User: The target is a Spore coat protein U domain-containing protein from Sphingomonas.

Target sequence: MYRIAKVALGAVLLASGTMASAQRVRITNLTDVNFGTINNLAADAINSQSVCVWANGSGSDYSITATGSGPGGSFSLMNGSWQLPYQVRWNSQPGQTNGTLLSAGTPITNQVTNAQNQTCGNGPPTTASLIVVLPSASLSSATAGSYSGTLTLIVAPE

Starting minibinder: SPLEIEFEPEELENGRKRPRVRVRQDGKEEEVKVTPPKDPNRFSFEYDGKIFVLVILKLRLKIKL

Modelled complex:
Amino acid sequence: MYRIAKVALGAVLLASGTMASAQRVRITNLTDVNFGTINNLAADAINSQSVCVWANGSGSDYSITATGSGPGGSFSLMNGSWQLPYQVRWNSQPGQTNGTLLSAGTPITNQVTNAQNQTCGNGPPTTASLIVVLPSASLSSATAGSYSGTLTLIVAPE
Amino acid sequence: SPLEIEFEPEELENGRKRPRVRVRQDGKEEEVKVTPPKDPNRFSFEYDGKIFVLVILKLRLKIKL
């Protein structure tokens, strides 16, 4: 015979507490990405930069979302109507040339930082890697000319 | 439910640009107020008691034959 487990509605005790301050993040030490002129279309072109992410939440965790400026917010650089697809990777350690592949508009969570202050002035000077990859398949298929766009990063505390 | 974030640039009357930011959760969508700092490529907004930071980077390259 099964015991009927009644989920007791625990007494809703509203402790008189103060509202906590909003959780915050910062991201600094970022630069625009200029690949310059690409002559070798048969190899991936990789730009990796080490950045500072600070979070004040419990565990110093954050999430990051990226979107591009291509159609539908895609990771594509534009030359008029011509598109050049690229990849974005994130690594929660600095100095990396590989990391988690991002999907445009989809956050990755549970990223940890060891930043000691909001701009990494003390402690480790960087805490993560932003990696932008131009795949050789994209480069070798591209119409010659200038390609440009924007990459938007959204950081949220956890 | 996962939070989905969508944004697009909006041009203001004075020629400056800011993102329009929409958040979607549990089938509901709302536009959130963006607070622009002095840096035109850095914005923040509050959602669900958290302050998000948004940064815009320019990407470029040139391909020659």

How does this design sit on the target?

Expert: Binder residues 50 to 63 form a long strand that pairs with the backbone of target residues 145 to 155 and, on its other edge, 33 to 38. The binder's V53, V55, L57, L59, L61 and I63 face a largely hydrophobic groove. Every structure here, like every gain, loss or tie, is computed rather than measured.

User: What does K62T do in the binder?

Expert: K62 pairs through its backbone with target G36 and I38. The mutant comes out level in the prediction, so the parent sequence stays. T62 keeps that pairing and adds a hydrogen bond to target S146, suggesting that the backbone matters more here than the side chain.

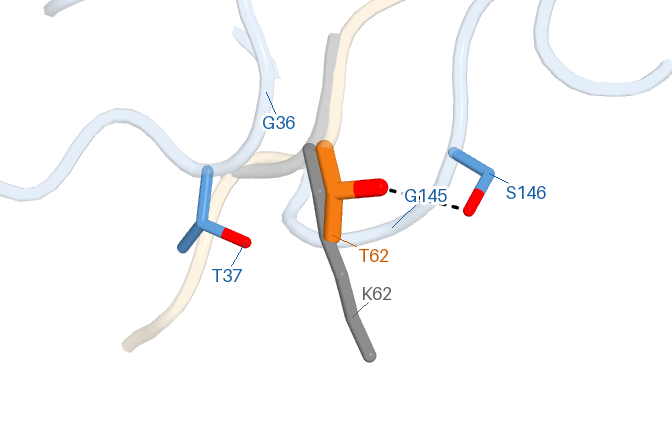
K62T near target G36, T37 and S146, with the old side chain gray, the new one orange and target residues blue. Here and below, any dashes link polar atoms that lie close in one sampled model; a bond that most other predictions lack is treated as absent in the text.

User: And V53T?

Expert: V53 rests against target V25 and pairs with the backbone of V155. The predicted effect is strongly negative, and valine stays. The mutant cannot be placed reliably on the target, so there are no new contacts to interpret. Threonine has nearly valine's shape, but its hydroxyl may be costly to bury among nonpolar groups.

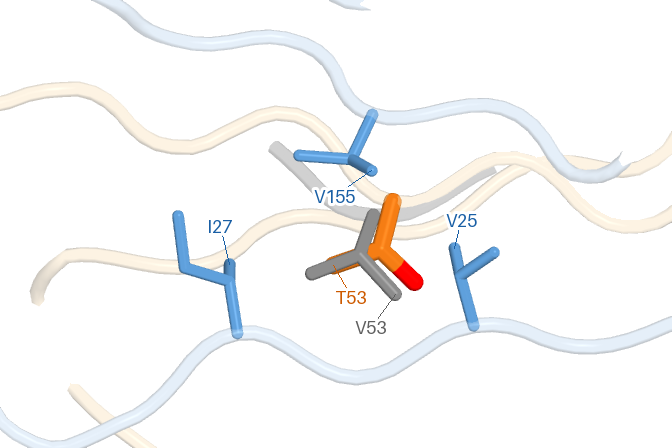
V53T laid onto the parent's pose, beside target V25, I27 and V155.

User: How about L57D+L65F?

Expert: L57 touches target L30, while L65, at the binder's tail, touches target A144. This mutant comes out behind in the prediction and is dropped. Both contacts persist, but D57, despite a hydrogen bond to the backbone of target D32, lies close to that residue's negative charge. Repulsion and the loss of a hydrophobic side chain are plausible causes, though neither mutation is tested alone.

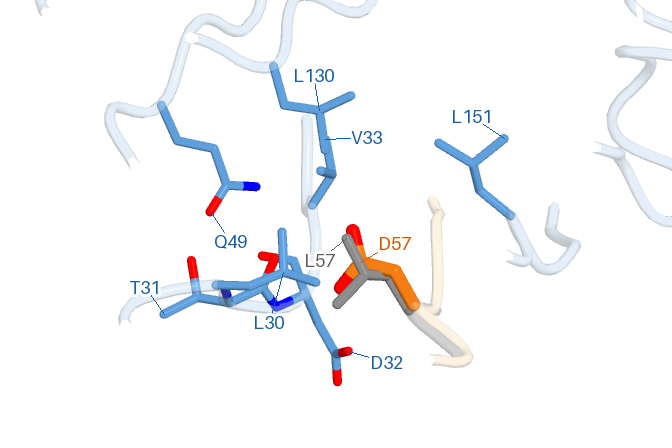
L57D among target L30, D32, V33 and L151.

User: What happens with P37E?

Expert: P37 sits in a binder loop with no lasting hold on the target. The predicted effect is positive, and P37E enters the parent sequence. The glutamate forms a salt bridge with target R26, so the gain probably comes from giving that arginine an oppositely charged partner.

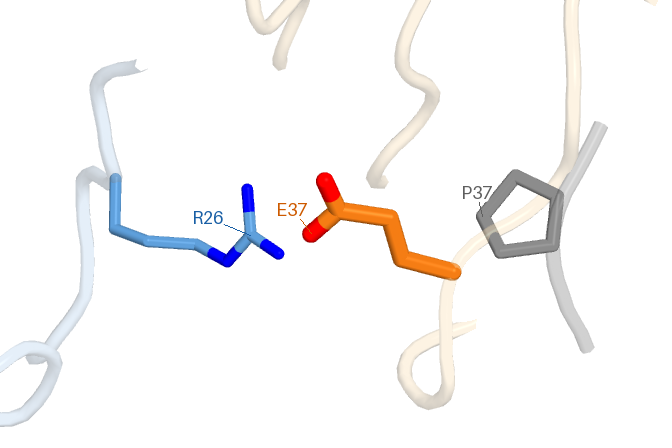
P37E beside target R26.

User: What about F7V?

Expert: F7, on the binder's first strand, lies against target T152 and I154 in the current parent. The mutant comes out ahead in the prediction and is carried forward. V7 still touches T152, while binder L3 reaches target P107 and binder E4 hydrogen-bonds to target T106. The binder's E37 salt bridge and some I51 contacts drop out. A smaller side chain may let the first strand settle differently, but this mixed exchange offers no clear explanation.

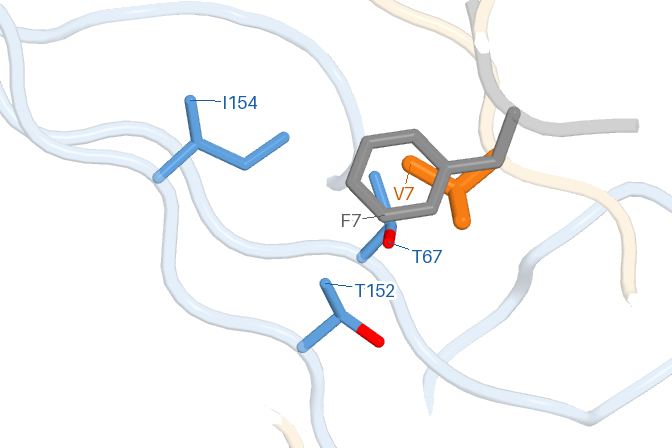
F7V with target T67, T152 and I154.

User: How does V53A fare?

Expert: V53 is still in contact with target V25. The predicted effect is neutral, and the parent sequence is unchanged. A53 touches target V25 and R26 and keeps its backbone pairing. Elsewhere in the binder, the E37 salt bridge returns and the L3 and E4 contacts disappear. Valine's full bulk seems dispensable, which points to polarity as threonine's problem.

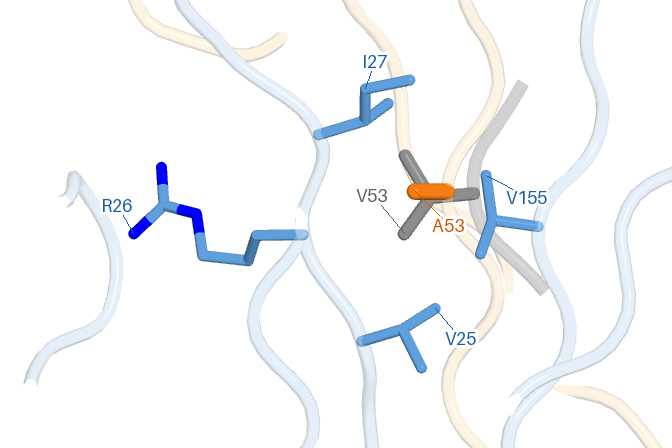
V53A next to target V25, R26, I27 and V155.

User: And K17F+R42I?

Expert: K17, in a binder loop, has no consistent target contact, and R42, on the fourth strand, hydrogen-bonds to the backbone of target I27. Together the mutations come out ahead in the prediction, and both join the parent sequence. F17 lies against target T150 and I42 against I27. Binder N41 gains a hydrogen bond to target D32, and binder E37 regains its salt bridge, while the binder's L3 and E4 contacts are lost. Extra nonpolar contact beside the main strand may explain the gain, but neither mutation can be credited separately.

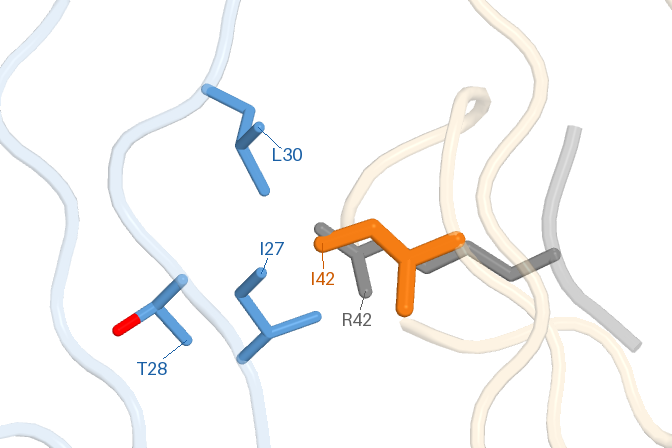
R42I near target I27, T28 and L30.

User: What does L59M do?

Expert: L59 fills a pocket lined by target V33, L77, Y86 and L151. The prediction is essentially unchanged, so leucine stays. Methionine keeps those neighbors and also reaches target V132. One flexible hydrophobic side chain apparently serves about as well as another.

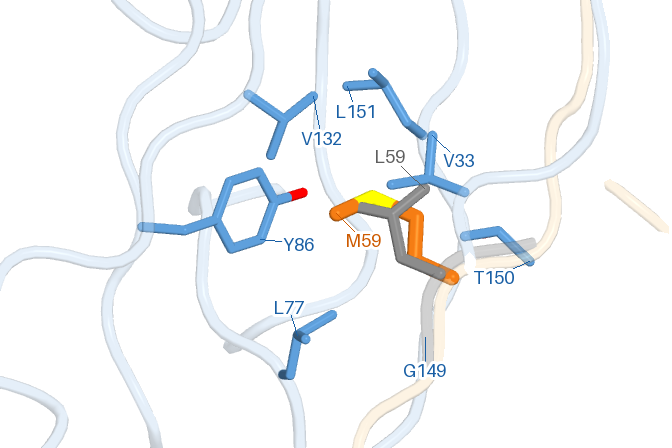
L59M among target V33, L77, Y86, V132 and L151.

User: And L59F, at the same position?

Expert: This replaces the same leucine between target V33, L77, Y86 and L151. The mutant ties with the parent sequence in the prediction and is not kept. The ring gains target F35 and V132 but loses L151, and binder I42 loses touch with target I27. The pocket seems to accommodate extra bulk without rewarding it.

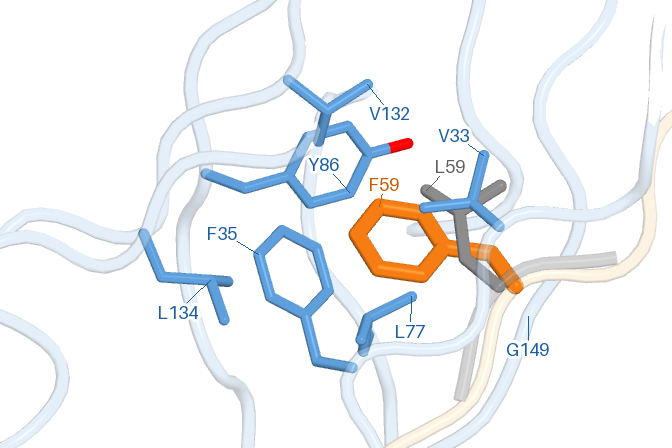
L59F among target V33, F35, L77, Y86 and V132.

User: How about F52Y?

Expert: F52 lies over target A156 and P157. There is no appreciable predicted effect, and phenylalanine remains. Tyrosine makes the same contacts, so the shared ring probably does the work, with the hydroxyl adding little.

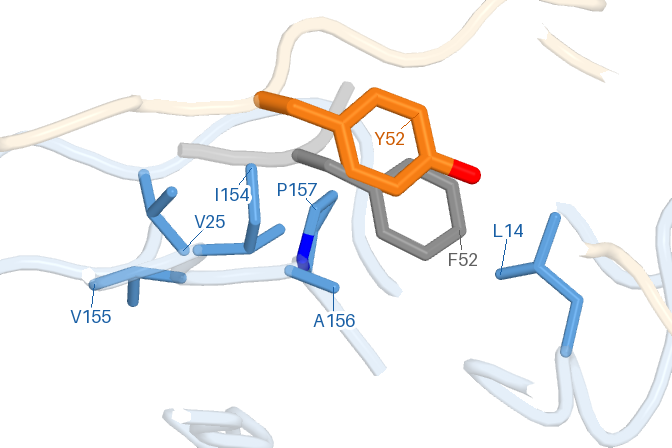
F52Y beside target I154, A156 and P157.

User: What happens with V55I?

Expert: V55 touches target L30 and L153 and pairs with the backbone of L153. The mutant comes out even in the prediction, leaving the parent sequence as it is. Isoleucine keeps its hold on L153 and trades L30 for target I27, which looks like an equal exchange of hydrophobic contacts.

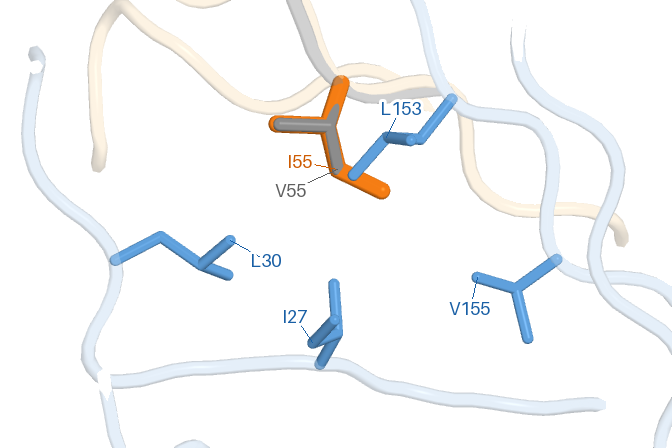
V55I with target I27, L30 and L153.

User: And L54K?

Expert: L54 only grazes target T152, L153 and I154. The mutant falls far behind in the prediction and is discarded. K54 touches T152, but the binder loses the contacts of N41 with target D32, I42 with target I27 and V53 with target R26. Leucine may support the binder's own fold and so position those residues, although the contacts alone do not establish this.

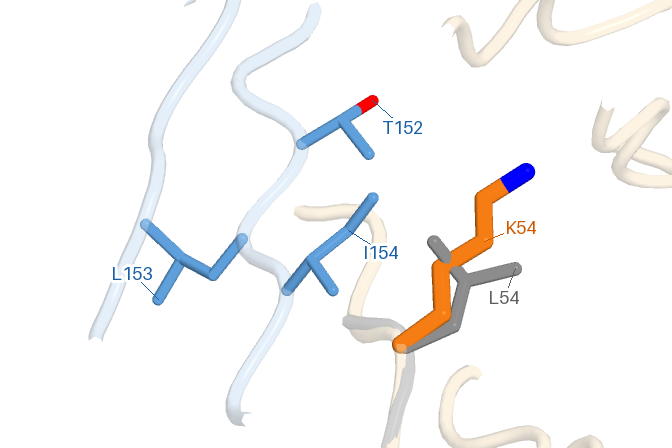
L54K alongside target T152, L153 and I154.

User: What about K58R?

Expert: K58 leans on target D32 and uses its backbone to hydrogen-bond with target D32 and V33. The predicted effect is neutral, so lysine is retained. Arginine reproduces these contacts and carries the same charge, which probably makes the two interchangeable beside the aspartate.

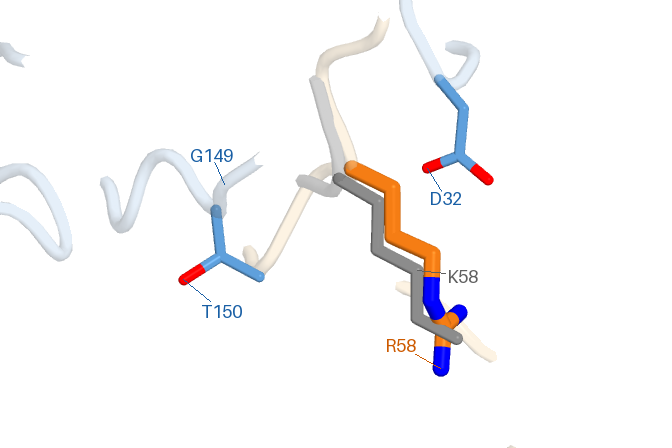
K58R near target D32, G149 and T150.

User: How does K50H fare?

Expert: K50, at the start of the long strand, touches target Q23 and P157. The mutant is neither ahead nor behind in the prediction and is not adopted. Histidine keeps both neighbors and adds a hydrogen bond to the backbone of Q23. At the edge of the interface, that bond may merely replace one to water.

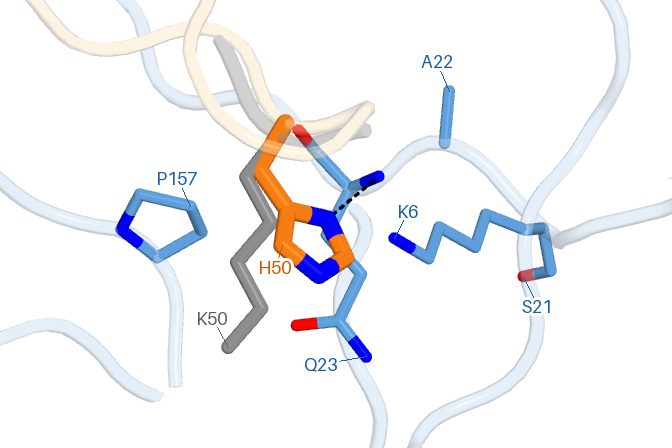
K50H beside target A22, Q23 and P157.

User: And V53Y+L61I?

Expert: V53 now touches target V25, R26 and I27, while L61 nestles among target I38, L84, L134 and Y147. The pair draws level in the prediction, and neither mutation is carried forward. Y53 keeps valine's neighbors and hydrogen-bonds to R26. I61 gains target F35 but loses L84 and Y147, while binder I63 picks up target L84 and L139.

Unlike threonine, tyrosine holds its hydroxyl far from the backbone, where it can find a partner, which may be why it is tolerated. The mutations could also be offsetting each other.

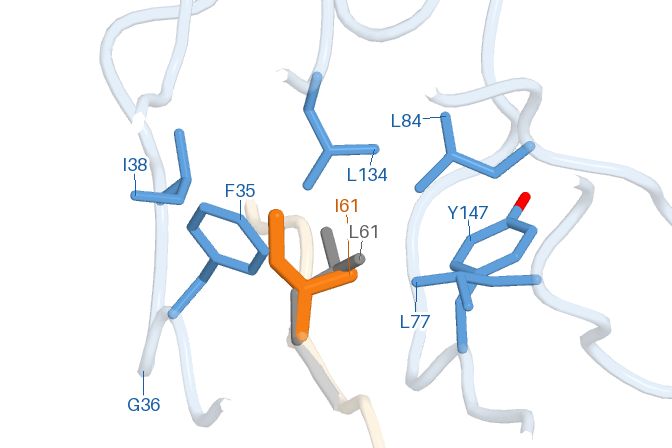
L61I among target F35, I38, L84, L134 and Y147.

User: What does K50S+L59K do?

Expert: K50 contacts target Q23 and P157, and L59 occupies the pocket of target V33, L77, Y86 and L151. The predicted effect is large and negative, so the parent sequence stands. S50 loses P157, while K59 keeps leucine's neighbors and adds target V132. Burying a charge in a hydrophobic pocket is the likeliest cost, consistent with methionine and phenylalanine being tolerated there. A contribution from K50S cannot be excluded.

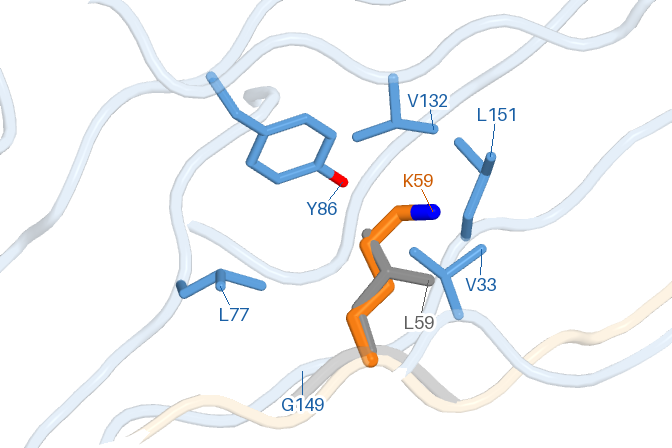
L59K among target V33, L77, Y86, V132 and L151.

User: Which design is best overall?

Expert: The one carrying F7V+K17F+P37E+R42I. It comes out far ahead of the starting design in the prediction, with a confidently modelled interface in which binder E37 forms salt bridges with target R24 and R26.

Its sequence: SPLEIEVEPEELENGRFRPRVRVRQDGKEEEVKVTPEKDPNIFSFEYDGKIFVLVILKLRLKIKL

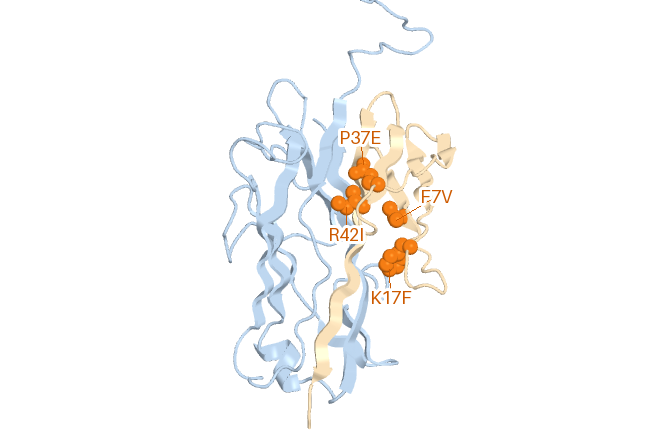
The whole final complex, with the target pale blue, the binder pale orange and side chains that differ from the start as orange spheres.

User: So what does this target want from a binder?

Expert: The predictions favor a long strand that pairs with the target's backbone along both edges and lays hydrophobic side chains into the groove from binder positions 53, 55, 57, 59, 61 and 63. Size has some latitude: alanine serves at 53, isoleucine at 55, and methionine or phenylalanine at 59, though none improves on the original.

The predicted gains come from outside that strand: an acidic residue at binder position 37 facing target R24 and R26, valine in place of phenylalanine at 7, and hydrophobic residues at 17 and 42, taken together, against target T150 and I27. Extra hydrogen bonds from binder positions 50 and 62 make little difference.

In the binder, the predictions argue against threonine at 53 and against lysine at 54, even though leucine there has little contact with the target. On the less direct evidence of paired mutations, they also favor keeping negative charge out of position 57, beside target D32, and keeping position 59 uncharged and hydrophobic.